# Side-chain swaps in a minibinder against a Polyporaceae thioredoxin

The binder covers a patch of loops and adjoining helix around the active site of a Polyporaceae thioredoxin. This surface combines a tryptophan and two isoleucines with several charged side chains. All structures and binding effects described here come from computation, and none rests on experiment.

Target sequence: MVVKAISGIEEYHSIINSDKVVLVEFWAQWCGPCRVMSPVFENMSNGTNGIQFFKVNIDDEDAISGEIGVRSIPMFVAFQHGRKIDQFIGASPPGLETLIHKVKASA

Starting binder, 79 residues: QNPEEKMIQARLERKYKKLMKRIKKAKKDDKEAVRVLIEAIEDLLTEYYHYGELIDEENSKIDVKELKKILKEYNKLVQ

Co-folded model of the target and the binder:
Amino acid sequence: MVVKAISGIEEYHSIINSDKVVLVEFWAQWCGPCRVMSPVFENMSNGTNGIQFFKVNIDDEDAISGEIGVRSIPMFVAFQHGRKIDQFIGASPPGLETLIHKVKASA
Amino acid sequence: QNPEEKMIQARLERKYKKLMKRIKKAKKDDKEAVRVLIEAIEDLLTEYYHYGELIDEENSKIDVKELKKILKEYNKLVQ
Repeated sequence: MVVKAISGIEEYHSIINSDKVVLVEFWAQWCGPCRVMSPVFENMSNGTNGIQFFKVNIDDEDAISGEIGVRSIPMFVAFQHGRKIDQFIGASPPGLETLIHKVKASA
Repeated sequence: QNPEEKMIQARLERKYKKLMKRIKKAKKDDKEAVRVLIEAIEDLLTEYYHYGELIDEENSKIDVKELKKILKEYNKLVQ
């Protein structure tokens, strides 16, 4: 229902080390395209089973942003067992939907 | 950095320079002027992060940390 915000590097590591696929949106309050895509991401979370959905505010989480190397937002990254398995960068609902389908098929 | 990427960065740097001049001249007690500048800062940050990896961060004239600091200050002034 609600996409949970990740707080702190320790929680981030615990979440991405999941046996389930974890999908994380990297965003910022000032980011216009993020304002468009965040509701899309949340809506897709309600319609998708088997994937856990989270978000990271890059201005609140310097250590997380630095570790993954966020250079562009919105950025959507899929993790499993602590490894990045795929990503999509940009404000495209079809692009995000494609990412979700790909990582569900691999799960 | 290829020539097209250098042109993109140069354009962003010109926008940054113009924006910083506007900020320097701004009256912080003029809330409408501050709101206009907030939007301009947000637009520049959005464009910067759109181009992402195409920007040579080490040699960039754009101080992203300073822009974010000013944005936080300005948001407090109008809230």

The binder engages mainly through helices 2 and 3. Its E42, L45, Y49, K68 and L71 gather around target W30, while T46 hydrogen-bonds to that residue's backbone. Binder E42, E57 and K68 form salt bridges with target R35, R71 and D59, respectively. Each variant is built on, and compared with, the baseline, meaning the best design up to that point. All swaps are in the binder.

## Variant 1: T46W

With T46W, computed binding goes down sharply. The helix 2 threonine hydrogen-bonds to the target's W30 backbone and rests against its P33, whereas the tryptophan variant has no reliable docked arrangement. A bulky indole may not fit here with these neighbours. The starting design remains the baseline.

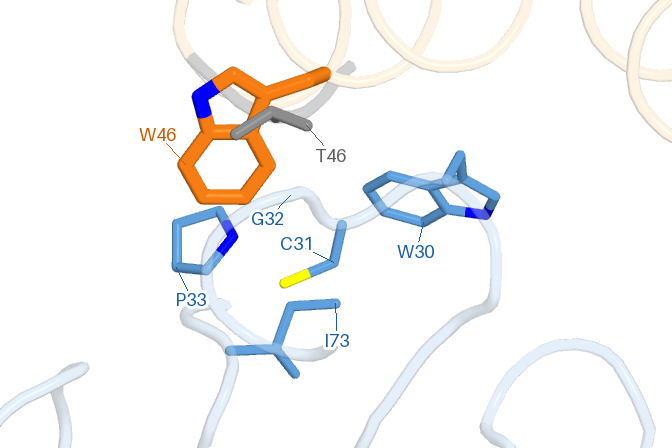
T46W near target W30, P33 and I73, with the old side chain gray, the new one orange and target residues blue. In every panel, a dashed line is a polar contact in that particular model; the description keeps to bonds found in a majority of the models.

## Variant 2: Y49L and L71Y

Together, Y49L and L71Y raise predicted affinity. On helix 2, L49 keeps the tyrosine's packing against target W30, I58, R71 and I73, and touches S72 in place of a backbone hydrogen bond. On helix 3, Y71 extends the leucine's contact with target W30 to Q29.

Binder T46 leaves target P33, and binder G52 and I55 lose backbone hydrogen bonds to target R71. Better-fitting packing may outweigh these losses, though this comparison cannot divide the credit. Both swaps enter the baseline.

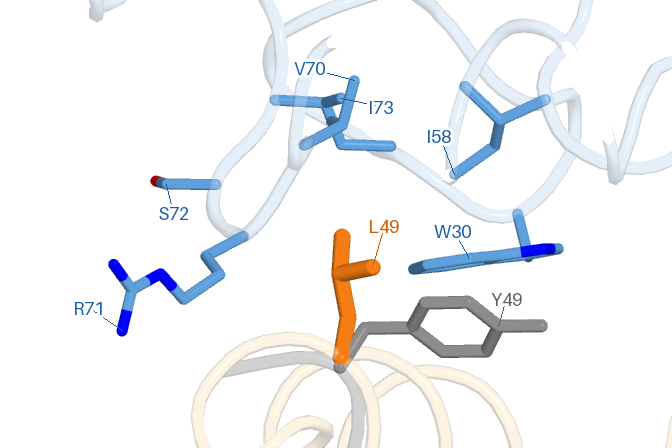
Y49L among target W30, I58, R71 and I73, with the old binder laid onto the new pose.

## Variant 3: L45Y, L49F, E53V and K68E

The combination of L45Y, L49F, E53V and K68E ranks far worse and cannot be placed dependably on the target. It enlarges two leucines that lie against target W30, removes E53's salt bridge to target R71, and reverses the charge facing target D59. Crowding and poorer charge pairing could both contribute. None of the swaps is kept.

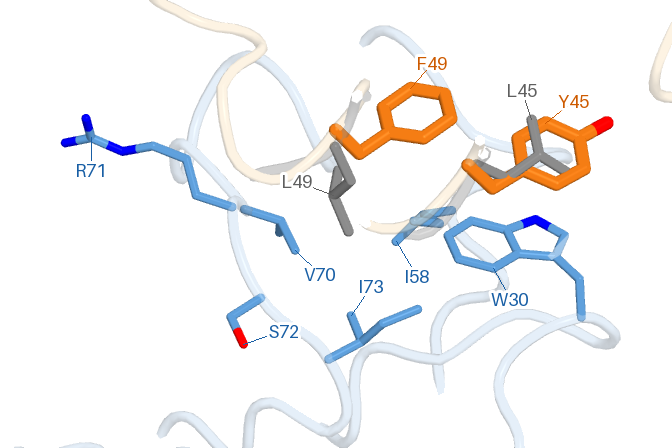
L49F and L45Y near target W30, I58 and I73, with the variant laid onto the earlier design's pose.

## Variant 4: E42Q and L45N

E42Q with L45N is much less likely to bind, by the model, and no clear binding mode emerges. In the baseline, both helix 2 residues contact target W30, and E42 also pairs with target R35. Glutamine lacks the charge for that pairing, and asparagine is probably a poor substitute for leucine against an indole. The baseline stands.

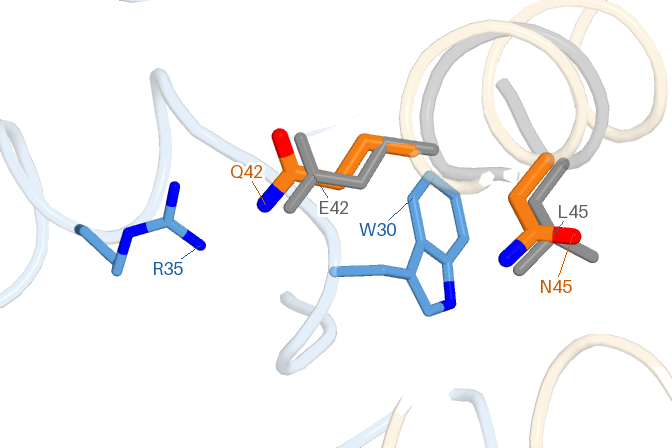
E42Q and L45N beside target W30 and R35.

## Variant 5: L49Y, H50Y, E53M and Y71L

Predicted affinity falls with L49Y, H50Y, E53M and Y71L. Y49 regains its backbone hydrogen bond to target S72, while Y50 only grazes S72, much as the histidine grazes target R71. M53 trades a salt bridge with target R71 for packing there and a backbone hydrogen bond to S72. L71 keeps target W30 but loses Q29.

Binder T46 and G52 also recover their starting contacts. The added hydrogen bonds apparently do not offset what is lost, and the variant is dropped.

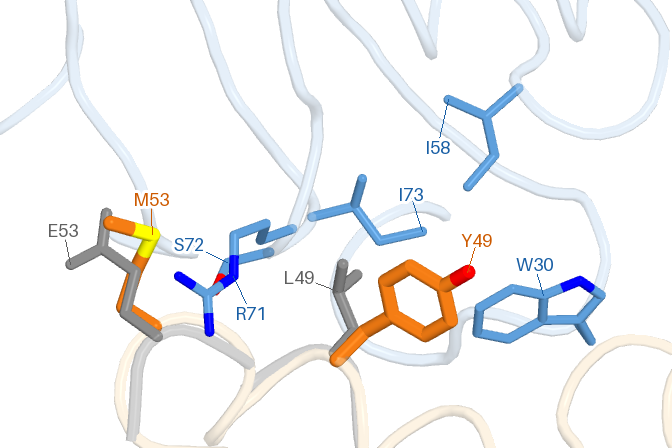
L49Y and E53M near target R71, S72 and I73, with the old binder laid onto the new pose.

## Variant 6: E42D, L45P, E53I and K68E

Computed binding drops steeply with E42D, L45P, E53I and K68E, leaving the binder's position uncertain. These swaps shorten the partner of target R35, remove the charge facing target R71, and put an acid opposite target D59. Proline also replaces a leucine touching target W30 and may distort helix 2. The causes cannot be separated, and nothing is carried forward.

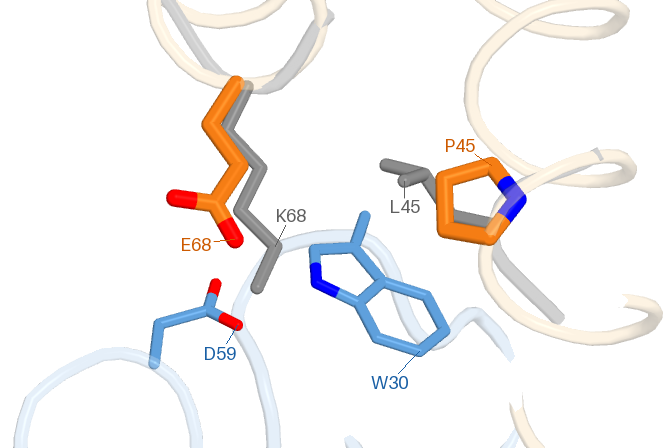
K68E and L45P near target D59 and W30, with the variant laid onto the earlier design's pose.

## Variant 7: E42M, L49E, H50S and Y71Q

A binder with E42M, L49E, H50S and Y71Q is predicted to bind far more weakly and has no credible pose. Glutamate at 49 would bring charge against target I58 and I73, where desolvating it is probably costly. The variant also gives up E42's pairing with target R35 and Y71's ring against target Q29 and W30, while H50 has little contact to lose. The baseline is unchanged.

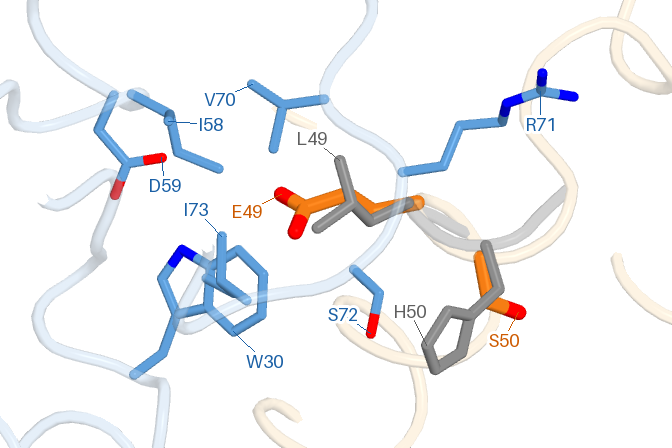
L49E and H50S near target I58, R71 and I73, with the variant laid onto the earlier design's pose.

## Variant 8: E53D

E53D ranks better. At this helix 2 position, aspartate preserves the glutamate's salt bridge with target R71 and also nestles against that arginine. The shorter side chain may allow a snugger ion pair with less flexibility to surrender. D53 joins the baseline.

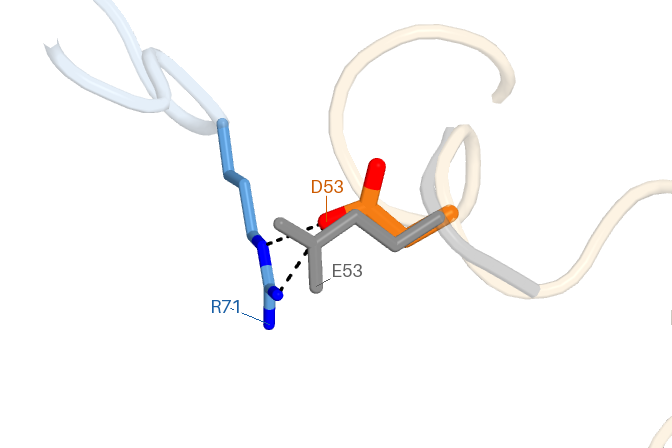
E53D beside target R71.

## Variant 9: T46W

On the updated baseline, T46W lowers predicted affinity greatly. T46 now only brushes target W30, and tryptophan makes fuller contact with it. That added contact does not explain the decline, although a large ring might strain its surroundings. Threonine stays.

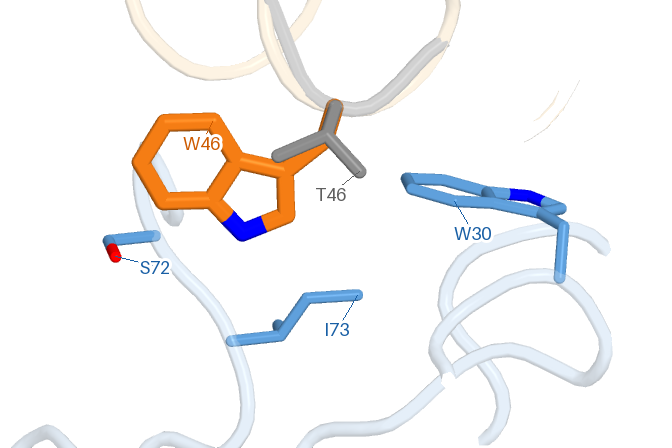
T46W near target W30, S72 and I73.

## Variant 10: H50N

Computed binding goes down with H50N. In this baseline, H50 on helix 2 shares a main-chain hydrogen bond with target R71, whereas N50 only skims target R71 and S72. Because that bond involves no side-chain atoms, the swap may act indirectly by shifting the helix. Histidine is retained.

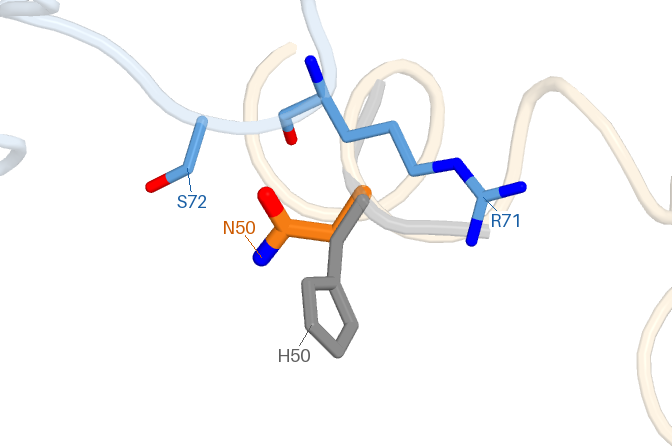
H50N next to target R71 and S72.

## Variant 11: E42Q, T46N, L49F and K68N

The variant carrying E42Q, T46N, L49F and K68N ranks much worse, with no trustworthy placement. It neutralizes the partners of target R35 and D59, enlarges the residue lying against target I58 and I73, and alters a marginal contact with target W30. Losing both salt bridges is a plausible cause, but no swap is isolated. All are discarded.

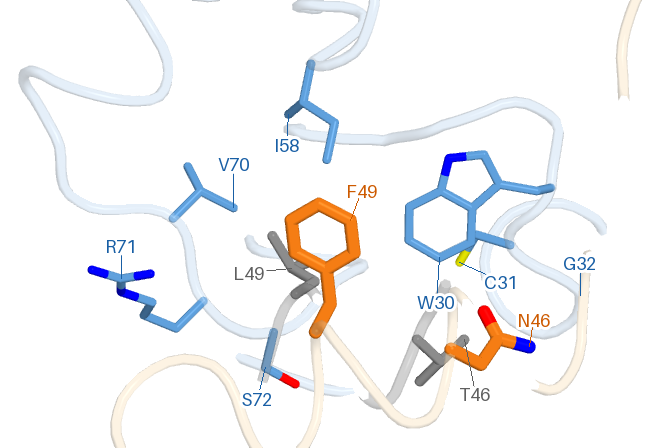
L49F and T46N near target W30, C31, I58 and R71.

## Variant 12: Y71L

Y71L alone makes the design less likely to bind, by the model. The baseline tyrosine lies against target Q29 and W30 and hydrogen-bonds to the Q29 backbone and to target R35. Leucine retains only the W30 contact. This suggests that tyrosine's reach and polar hydroxyl suit this edge of the site, and Y71 stays.

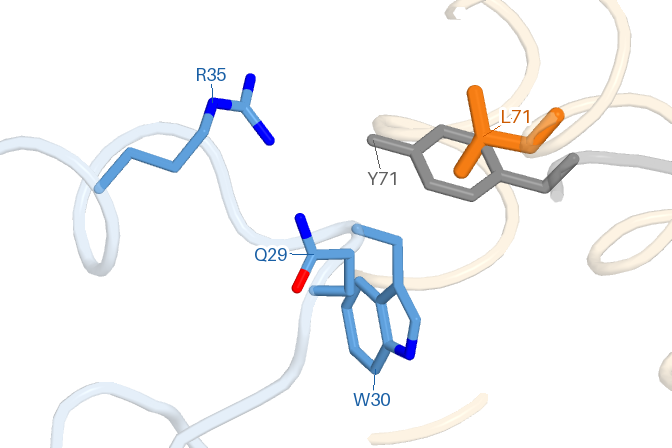
Y71L beside target Q29, W30 and R35.

## Variant 13: E42L

Predicted affinity falls heavily with E42L, and the complex has no well-defined arrangement. Glutamate both touches target W30 and pairs with target R35. Leucine could supply nonpolar contact, but may be a poor neighbour for the charged arginine. The swap is not kept.

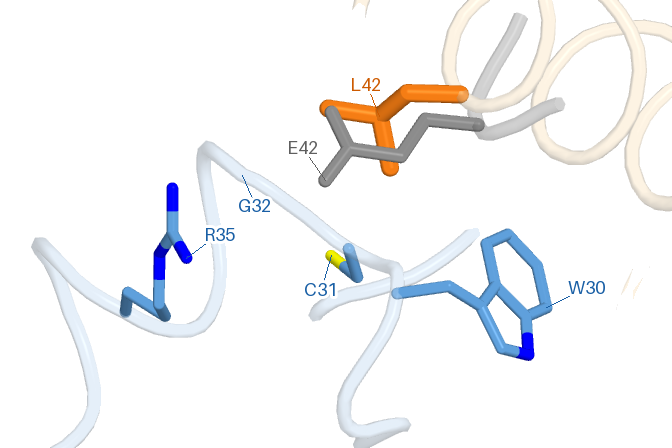
E42L near target W30, G32 and R35.

## Variant 14: R35E and K68R

R35E with K68R ranks worse. The binder's own position 35, on helix 2, has no persistent target contact as either residue. R68 reproduces the lysine's packing and salt bridge with target D59. These contacts leave the decline unexplained, and the baseline holds.

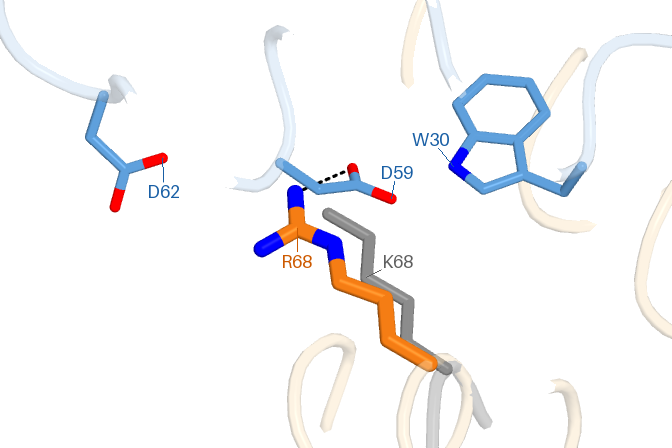
K68R near target W30, D59 and D62.

## Variant 15: T46F

T46F leaves computed binding about level. Where threonine scarcely meets target W30, phenylalanine covers target W30, C31, P33 and I73. Binder K68 gains contact with target W30, and binder E42 and Y71 gain hydrogen bonds to the target backbone at G32 and W30, respectively.

However, E42 loses its W30 packing and its salt bridge to target R35, and Y71 no longer packs against target Q29. Gains and losses seem to cancel, and the baseline is retained.

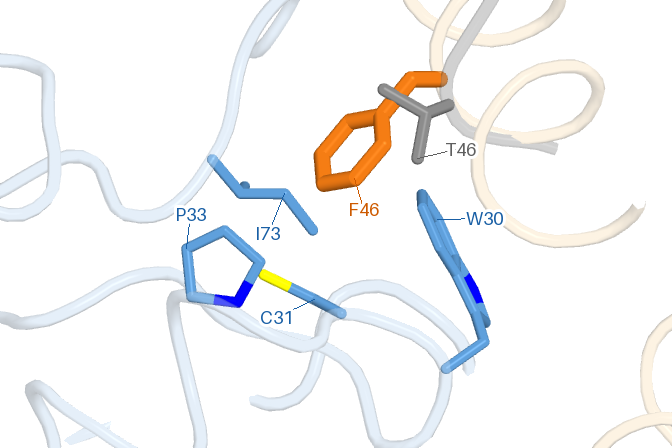
T46F against target W30, C31, P33 and I73.

## Variant 16: R35E, E42T, T46W and K68R

With R35E, E42T, T46W and K68R, the binder is predicted to bind more tightly. W46 replaces a glancing contact with packing against target W30, C31 and I73. T42 still touches target W30 but has no salt bridge to target R35. R68 pairs with target D62 as well as D59, while binder E35 has no stable target contact. Binder L49 moves off target W30 and gains V70, and binder K72 pairs with target D60.

T46W alone and R35E with K68R both rank worse on this same baseline, so the benefit appears to depend on the combination. The smaller T42 may make room for W46, but E42T is never tested alone. All four swaps enter the baseline.

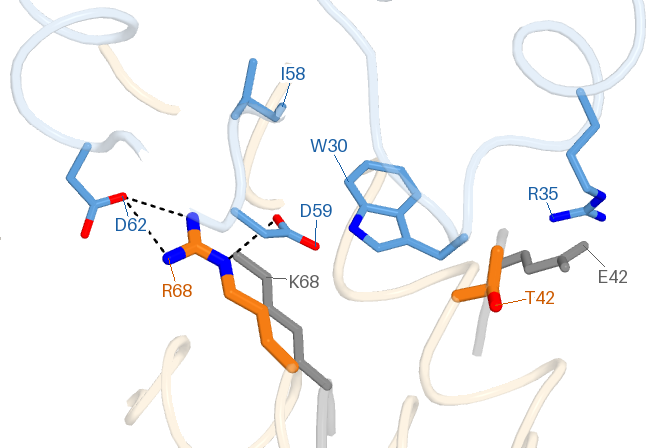
K68R and E42T near target W30, R35, D59 and D62.

## Variant 17: P3L and H50N

P3L with H50N sends computed binding sharply down. Position 3, on helix 1, has no lasting target contact before or after, and position 50 only grazes target R71 in both. Binder L49 regains target W30, but T42 loses it, and K72 loses its salt bridge to target D60. These distant changes suggest a shifted fit, though neither swap can be singled out. Both are dropped.

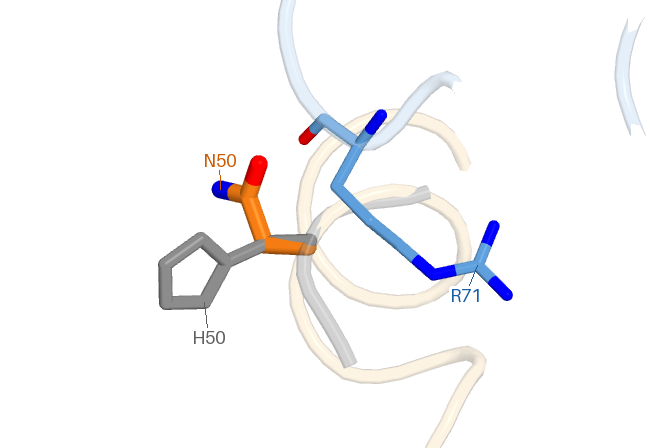
H50N beside target R71.

## What the predictions favor on this surface

Variant 16 is the best design overall. It ranks far better than the start, and its interface is predicted with confidence.

Final binder: QNPEEKMIQARLERKYKKLMKRIKKAKKDDKEAVEVLIEAITDLLWEYLHYGDLIDEENSKIDVKELRKIYKEYNKLVQ

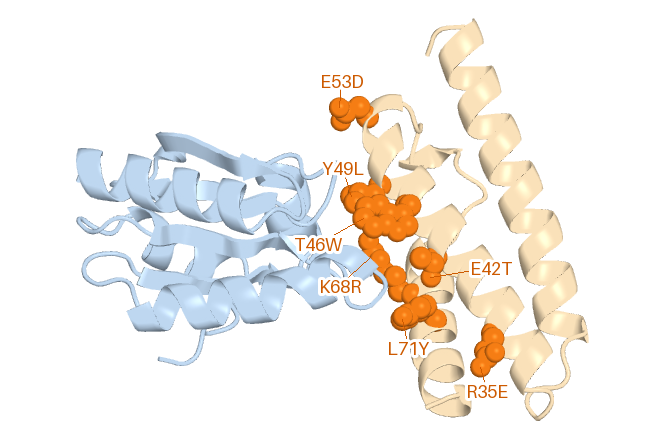
The final complex, with the target pale blue, the binder pale orange and side chains that differ from the start as orange spheres.

The predictions favor enclosing target W30 with binder T42, L45, W46 and Y71, and covering target I58, V70 and I73 with a leucine at 49. Around this core, they favor a short acid at 53 for target R71, and basic residues at 68 and 72 for target D59, D62 and D60. Tyrosine is preferred to leucine at 71, and histidine to asparagine at 50.

Positions 42 and 46 are best considered together. Tryptophan at 46 is favored only in the combination that includes threonine at 42, and every other variant replacing E42 ranks far worse. The predictions also argue against replacing L45, placing an acid or phenylalanine at 49, or removing the positive charge at 68, although each of those warnings rests on variants with several swaps.